# A nanobody against a haloacid dehalogenase-like hydrolase

The surface covered by this nanobody was a mostly helical patch on a haloacid dehalogenase-like family hydrolase from Bacilli. It combined hydrophobic side chains with charged and polar ones, and took in two neighboring loops.

Target sequence: MTYKNIVFELDGTLYDHQLPFKRSVEKCFPTLDIQQIDNIYKRFRYWSDVAFPKYTKKFISIEQLRIFRCQKTIEEFGIDSISRTEALDFQADYE

Starting nanobody: QVQLVESGGGSVQAGGSLRLSCAASGTIFNINALGWFRQAPGKEREGVAALKVIGDDTYYADSVKGRFTVSLDNAKNTVYLQMNSLKPEDTALYYCAADVRFSRRPLLPESYDYWGQGTQVTVSA

This is the structural model for those sequences.
Amino acid sequence: MTYKNIVFELDGTLYDHQLPFKRSVEKCFPTLDIQQIDNIYKRFRYWSDVAFPKYTKKFISIEQLRIFRCQKTIEEFGIDSISRTEALDFQADYE
Amino acid sequence: QVQLVESGGGSVQAGGSLRLSCAASGTIFNINALGWFRQAPGKEREGVAALKVIGDDTYYADSVKGRFTVSLDNAKNTVYLQMNSLKPEDTALYYCAADVRFSRRPLLPESYDYWGQGTQVTVSA
Repeated sequence: MTYKNIVFELDGTLYDHQLPFKRSVEKCFPTLDIQQIDNIYKRFRYWSDVAFPKYTKKFISIEQLRIFRCQKTIEEFGIDSISRTEALDFQADYE
Repeated sequence: QVQLVESGGGSVQAGGSLRLSCAASGTIFNINALGWFRQAPGKEREGVAALKVIGDDTYYADSVKGRFTVSLDNAKNTVYLQMNSLKPEDTALYYCAADVRFSRRPLLPESYDYWGQGTQVTVSA
């Protein structure tokens, strides 16, 4: 199985489109530079891949993975930190 | 609802080594980071080393870099602090702490929600 299949299951998305992701970023994190959305999405996928082995080994929950990837991504693009609640709200909107 | 139990403290001569352990139990899937802190008599509690549970990022106070190593055994839910080249100024009560709020600053005591009772480390000259 490839990382694409892994990200697909974790995200719950069958569509490799950035549009739903972009809309949720604009809504939840309006201070981010949306012109960087391609790079933001690439980092979001990267951090998902970093956490995935611990999730499949049952060391972390899906919720921990979702919070982690959101926090790491958003911090790279200029937001100092986001709360657990903010990360989960993004995940719920994105889905 | 996280319980933390430290062990491995003791007395050692300067230049020696000790390994501290901290076993975590309870609602451990909420833990973002595990940290080691210390407090000498009359001083404020200070961050020593910390580890993010995902991604394995580690953080160290300048005073211990190169001497101390933090690590995590996911299967045992136990974080370790390997302390080498110990100095008398490392003498303190050492605490394990858990961050469940996903705070950004892992060496600050304010980032941590749950604390152990502490284990004493004494380094004689």

All structures and binding effects here were computational predictions, and none was measured. Residues are numbered sequentially along each chain, without an antibody numbering scheme. Each trial mutated the baseline, meaning the best design up to that point, and was compared with it.

## 1. Lysine in place of Arg101

The binder's Arg101, in CDR3, only grazed the target's Arg84. With lysine there, the binder was predicted to associate about as readily as the baseline, which stayed unchanged. Lysine kept both the positive charge and the faint contact, so the interface probably had little to gain or lose.

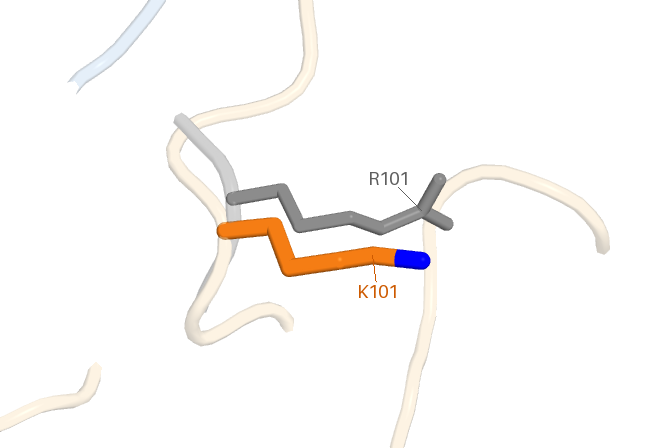
Lysine (orange) in place of Arg101 (gray), with no target residue near enough to appear in the blue used for the target in these close-ups. Only one of the repeated predictions is pictured each time, with dashes for its possible hydrogen bonds; some don't hold up in repeat predictions, and the text doesn't count them.

## 2. Serine in place of Ile54

Ile54, in the binder's CDR2, rested against the target's Ala51, Ile60, Gln64 and Phe68. The computed verdict on serine was unfavorable, and the variant had no reliable binding pose. A small polar side chain probably left this largely hydrophobic patch unfilled.

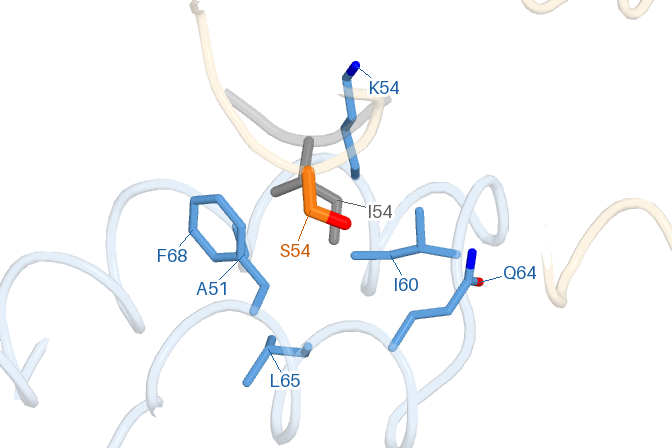
Serine in place of Ile54, overlaid on the baseline pose beside target Ala51, Ile60, Gln64 and Phe68.

## 3. Arginine in place of Phe102

The binder's Phe102, in CDR3, lay against target Ile67 and Gln71, and its backbone hydrogen-bonded to Gln71. The arginine variant was expected to bind less avidly than the baseline. It could not be placed confidently on the target. The mutation traded a flat hydrophobic ring for a flexible cation, likely a poor match for Ile67 and the nearby target Arg84.

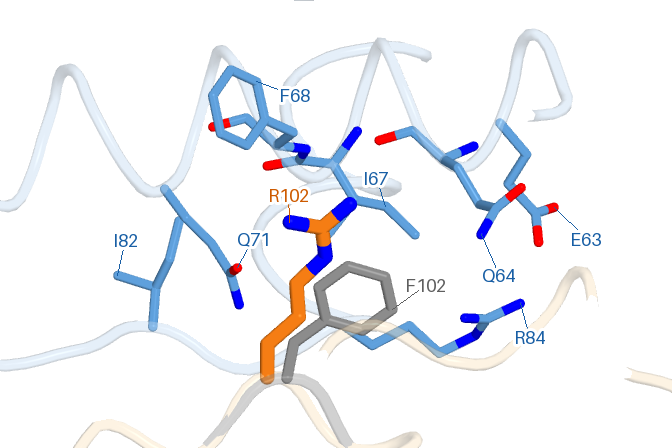
Arginine in place of Phe102, overlaid on the baseline pose near target Ile67, Gln71 and Arg84.

## 4. Threonine in place of Asn30

Asn30, in the binder's CDR1, hydrogen-bonded to target Arg84. With threonine, the binder was predicted to grip the target far better, and this became the baseline.

Thr30 only brushed target Gln64 and Arg84, so its own contacts did not explain the gain. Its branched side chain may have favored a better loop shape. In the new baseline, binder Phe102 also reached target Gln64 and Arg84.

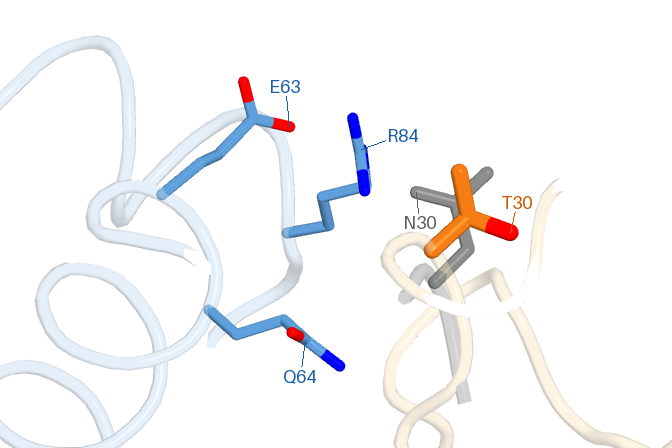
Threonine in place of Asn30, with target Glu63, Gln64 and Arg84.

## 5. Lysine in place of Arg104

The binder's Arg104, in CDR3, now formed a salt bridge with target Asp80 and leaned on Ser81. Once lysine was introduced, the modelled binding was much as before, and the baseline stood. Lys104 kept the Ser81 contact without the salt bridge, suggesting that this ion pair contributed little.

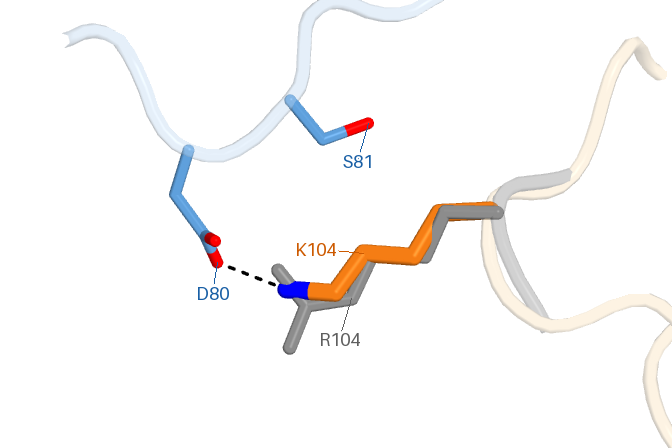
Lysine in place of Arg104, with target Asp80 and Ser81.

## 6. Isoleucine in place of Phe102

The binder's Phe102 sat among target Gln64, Ile67, Gln71 and Arg84. The isoleucine variant was predicted to associate far less readily than the baseline, and no dependable pose emerged. Hydrophobicity alone was apparently insufficient, perhaps because a short, branched side chain could not cover the same surface as the ring.

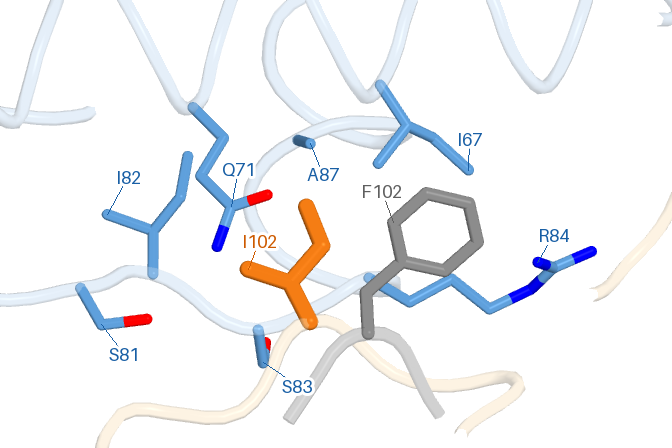
Isoleucine in place of Phe102, with target Ile67, Gln71 and Arg84.

## 7. Methionine in place of Ile54, arginine in place of Gly55, tyrosine in place of Arg104

The binder's Ile54 contacted target Ile60, Gln64 and Phe68, Gly55 skimmed Phe68, and Arg104 paired with Asp80. The computed verdict on the combination was strongly unfavorable, with the pose left uncertain. Long, flexible side chains may have crowded CDR2 against Phe68, but no single mutation could be blamed.

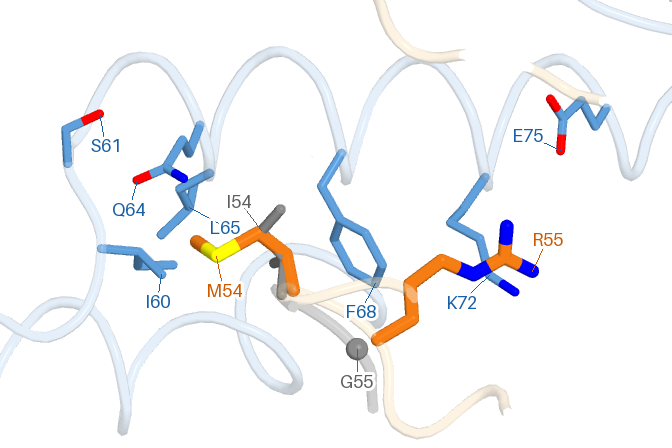
Methionine in place of Ile54 and arginine in place of Gly55, overlaid on the baseline pose near target Ile60, Phe68 and Lys72.

## 8. Glutamate in place of Asp57, tryptophan in place of Arg101, serine in place of Arg104

On the binder, Asp57 formed a salt bridge with target Lys72, Arg101 lay at the edge of Arg84, and Arg104 paired with Asp80. This variant was expected to bind much less avidly than the baseline, and it lacked a convincing pose. The longer acid, the bulky indole or the loss of positive charge from CDR3 could each have contributed.

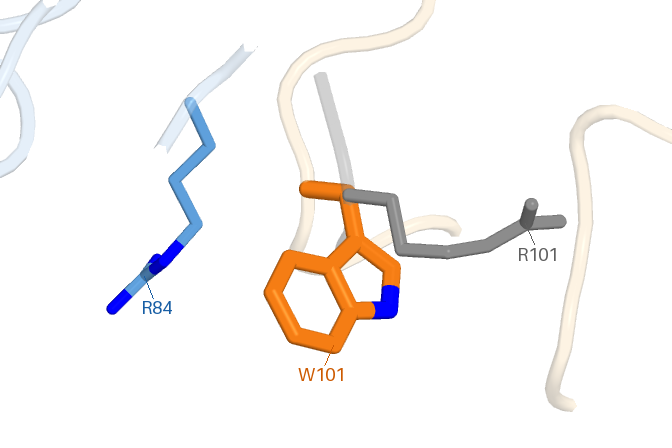
Tryptophan in place of Arg101, overlaid on the baseline pose next to target Arg84.

## 9. Lysine in place of Gly55, tyrosine in place of both Phe102 and Pro106

The binder's Gly55 lightly touched target Phe68, Phe102 occupied its site by Ile67, and Pro106 had no steady target contact. The predicted grip was far worse, and the binder's position could not be settled. Possible causes included a charge beside Phe68, a hydroxyl on the ring at 102, and a looser CDR3 without its proline.

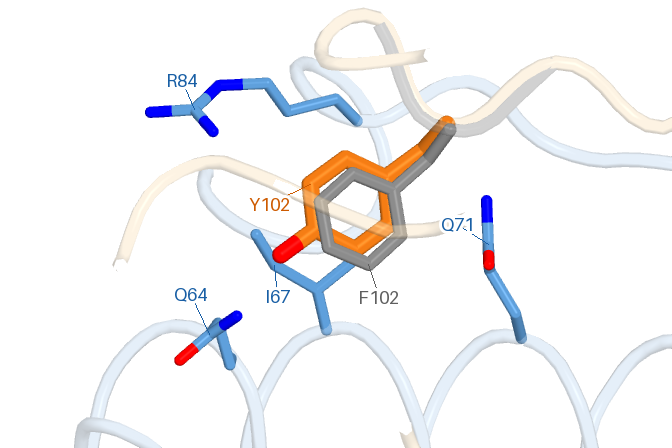
Tyrosine in place of Phe102, overlaid on the baseline pose among target Gln64, Ile67, Gln71 and Arg84.

## 10. Phenylalanine in place of Ile54

The binder's Ile54 nestled against target Ile60, Gln64 and Phe68. With phenylalanine, it was modelled as binding far more loosely, without a trustworthy pose. Since serine had also fared poorly, the site probably required a particular size and shape as well as hydrophobicity.

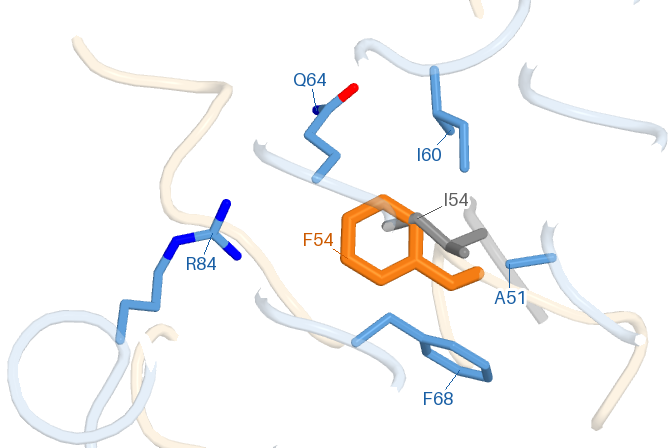
Phenylalanine in place of Ile54, with target Ala51, Ile60, Gln64 and Phe68.

## 11. Tyrosine in place of Phe29, leucine in place of Ile54, glutamate in place of Phe102

Phe29, in the binder's CDR1, covered target Phe59, Ile60 and Ser61, with a backbone hydrogen bond to Gln64. Binder Ile54 and Phe102 held their sites by target Phe68 and Ile67, respectively. The variant was predicted to associate much less readily, and its placement was unresolved. Losing the ring at 102 was a plausible cause, though the other mutations could not be cleared.

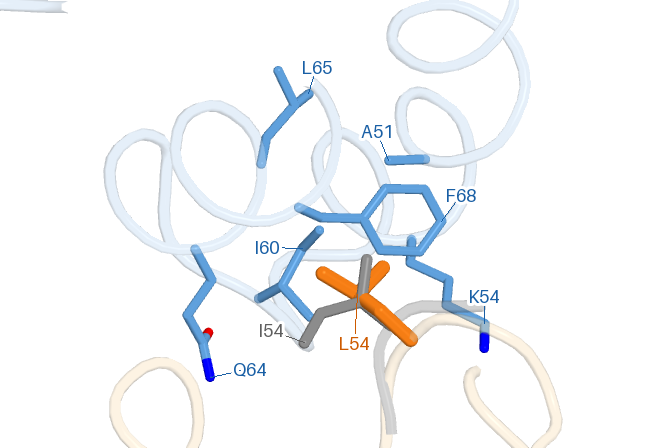
Leucine in place of Ile54, with target Ala51, Ile60, Gln64 and Phe68.

## 12. Tyrosine in place of both Phe29 and Phe102, serine in place of Arg104

The binder's Phe29 lay along the target's Phe59 loop, Phe102 spanned Gln64, Ile67, Gln71 and Arg84, and Arg104 engaged Asp80 and Ser81. The computed verdict was heavily unfavorable.

Tyr29 kept the old contacts and added a hydrogen bond to the backbone of target Lys58. However, Tyr102 retained only Ile67 and Arg84, and Ser104 scarcely reached Ser81. The binder's framework Asn74 also lost a hydrogen bond to target Lys54. Together these losses seemed to outweigh the new bond.

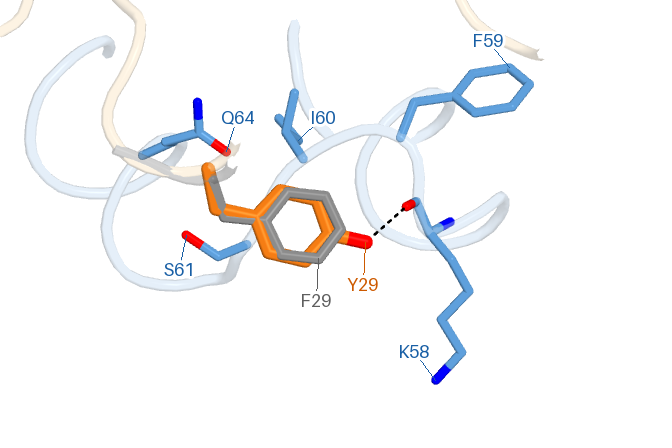
Tyrosine in place of Phe29, with target Lys58, Phe59, Ile60 and Ser61.

## 13. Leucine in place of Phe29, lysine in place of Arg104, arginine in place of Pro109

The binder's Phe29 rested on target Phe59, Ile60 and Ser61, Arg104 paired with Asp80, and Pro109 made no lasting target contact. This variant was expected to bind more avidly, and all three mutations entered the baseline.

Leu29 gave up Phe59 but kept Ile60 and Ser61, and its backbone hydrogen bond moved from Gln64 to Ser61. Lys104 formed a salt bridge with target Glu75 and a hydrogen bond to the Asp80 backbone. Arg109 had no steady partner, and binder Asn74 lost its bond to target Lys54. The loops may have seated better, but the credit could not be divided, and Lys104 alone had been neutral.

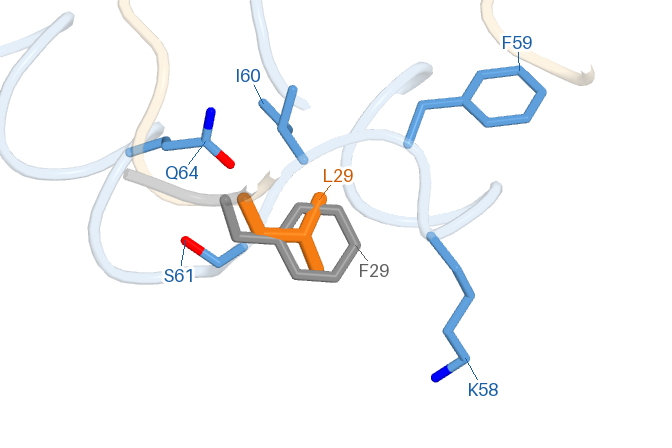
Leucine in place of Phe29, with target Phe59, Ile60, Ser61 and Gln64.

## 14. Valine in place of Leu29

The binder's Leu29 contacted target Ile60 and Ser61, with a backbone hydrogen bond to Ser61. With valine, the predicted grip was much worse. Val29 made only a backbone hydrogen bond to target Gln64, and binder Lys104 lost its bond to the Asp80 backbone. Valine was probably too short to reach the loop that leucine, phenylalanine and tyrosine had all touched.

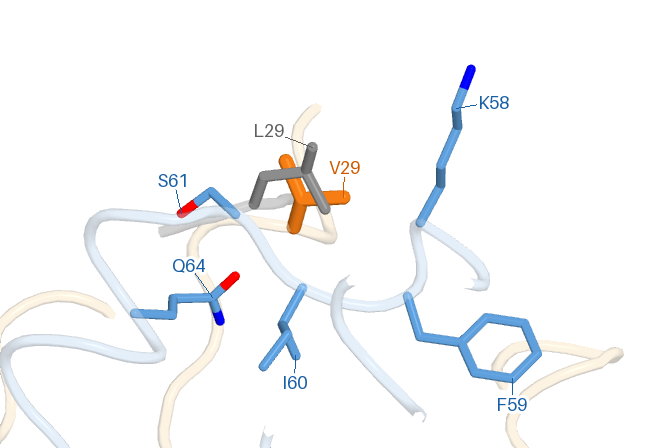
Valine in place of Leu29, with target Ile60, Ser61 and Gln64.

## 15. Asparagine in place of Thr30, threonine in place of Val100, tyrosine in place of Phe102

The binder's Thr30 and Val100 made glancing contact with target Gln64 and Arg84, respectively, while Phe102 touched both, along with Ile67 and Gln71. After these mutations, the modelled binding was far looser.

Asn30 still grazed Gln64, Thr100 had no steady contact, and Tyr102 again lost Gln64 and Gln71. Binder Leu29 gained a backbone bond to Gln64, but Asp56 lost its salt bridge with target Lys54, and Lys104 its bond to the Asp80 backbone. Undoing the threonine at 30 and disturbing the site at 102 may both have mattered.

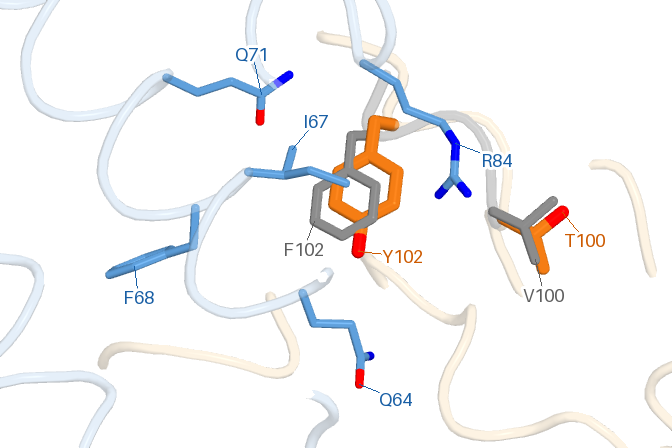
Tyrosine in place of Phe102 and threonine in place of Val100, with target Gln64, Ile67, Gln71 and Arg84.

## 16. Valine in place of Gly55

Having no side chain, the binder's Gly55 made only slight contact with target Phe68. The valine variant was predicted to associate more readily and became the baseline.

Val55 settled against target Val50 and Phe68, and binder Asn74 regained its hydrogen bond to target Lys54. Binder Ile54 lost contact with Gln64, and Asp57 lost its salt bridge with Lys72. Covering more hydrophobic surface with a compact side chain probably outweighed those polar partners.

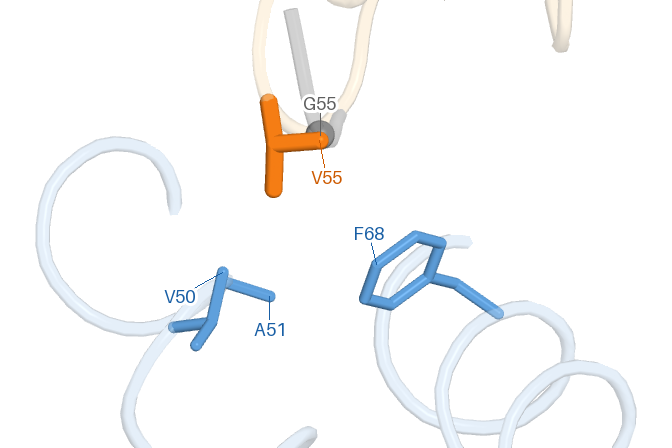
Valine in place of Gly55, with target Val50, Ala51 and Phe68.

## 17. Methionine in place of Phe102

The binder's Phe102 still lay among target Gln64, Ile67, Gln71 and Arg84. The computed verdict on methionine was strongly unfavorable.

Met102 contacted Ile67, Phe68 and Gln71, but lost Gln64, Arg84 and the backbone bond to Gln71. Binder Leu29 switched its backbone bond from Ser61 to Gln64, and Ile54 touched Gln64 again. A flexible chain apparently could not replace a rigid ring, whose face may have suited the target's amide and guanidinium groups.

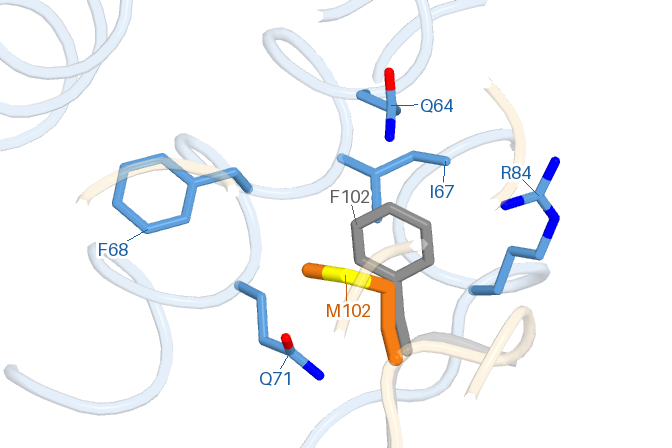
Methionine in place of Phe102, with target Gln64, Ile67, Phe68, Gln71 and Arg84.

## 18. Asparagine in place of Thr30, tyrosine in place of Ile31, aspartate in place of Val53

The binder's Thr30 brushed target Gln64, while the backbones of Ile31 and Val53 hydrogen-bonded to target Gln64 and Lys54, respectively. This variant was expected to bind far less avidly, and no credible pose was found. Added bulk or charge may have distorted the loops presenting those bonds, but their effects could not be separated from the return of Asn30.

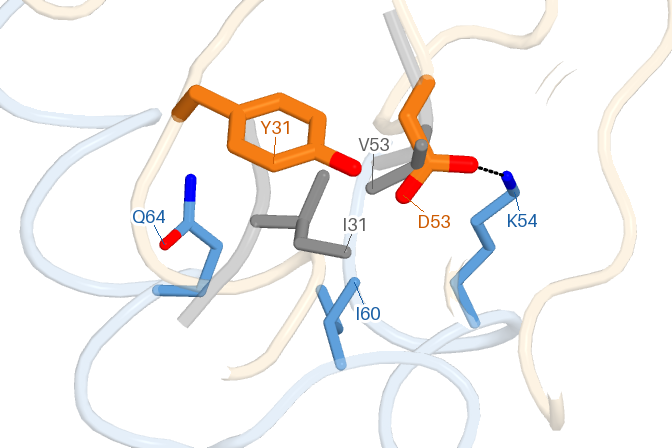
Aspartate in place of Val53 and tyrosine in place of Ile31, with target Lys54, Ile60 and Gln64.

## The best design and what the predictions favored

The best design came from trial 16 and carried Leu29, Thr30, Val55, Lys104 and Arg109. It was predicted to bind far better than the starting nanobody, with a confidently modelled interface.

Final nanobody: QVQLVESGGGSVQAGGSLRLSCAASGTILTINALGWFRQAPGKEREGVAALKVIVDDTYYADSVKGRFTVSLDNAKNTVYLQMNSLKPEDTALYYCAADVRFSKRPLLRESYDYWGQGTQVTVSA

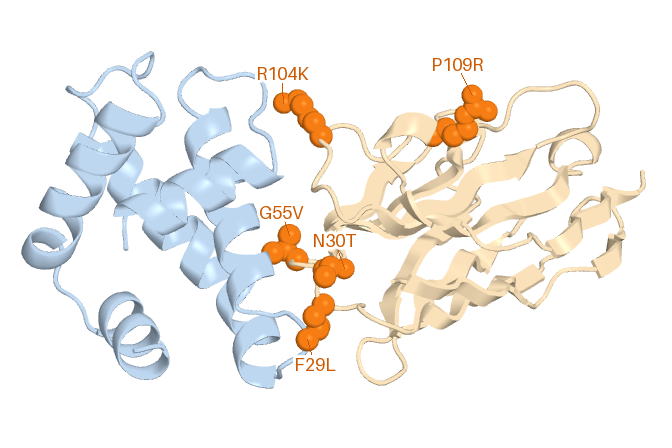
The final complex, with the target in pale blue, the binder in pale orange and side chains that differ from the start as orange spheres.

The predictions favored well-fitted hydrophobic side chains at the center of the interface. Binder position 102 called for phenylalanine against target Gln64, Ile67, Gln71 and Arg84. Position 54 suited isoleucine against Ala51, Ile60 and Phe68, with a compact valine at 55 extending the coverage to Val50. Position 29 needed enough reach to meet Ile60, as leucine had, and threonine was preferred to asparagine at 30.

Polar contacts surrounded this core. The backbones of binder residues 29, 31, 53 and 102 bonded to target Ser61, Gln64, Lys54 and Gln71, respectively. Binder Asp56 and Asn74 also engaged target Lys54, and Lys104 paired with Asp80 in the final model. Arginine and lysine appeared interchangeable at 101 and 104.

The predictions argued against replacing Phe102, putting serine or phenylalanine at 54, and shortening 29 to valine. Long cations at 55 and tyrosine at 102 also looked unpromising, although they were tried only alongside other mutations.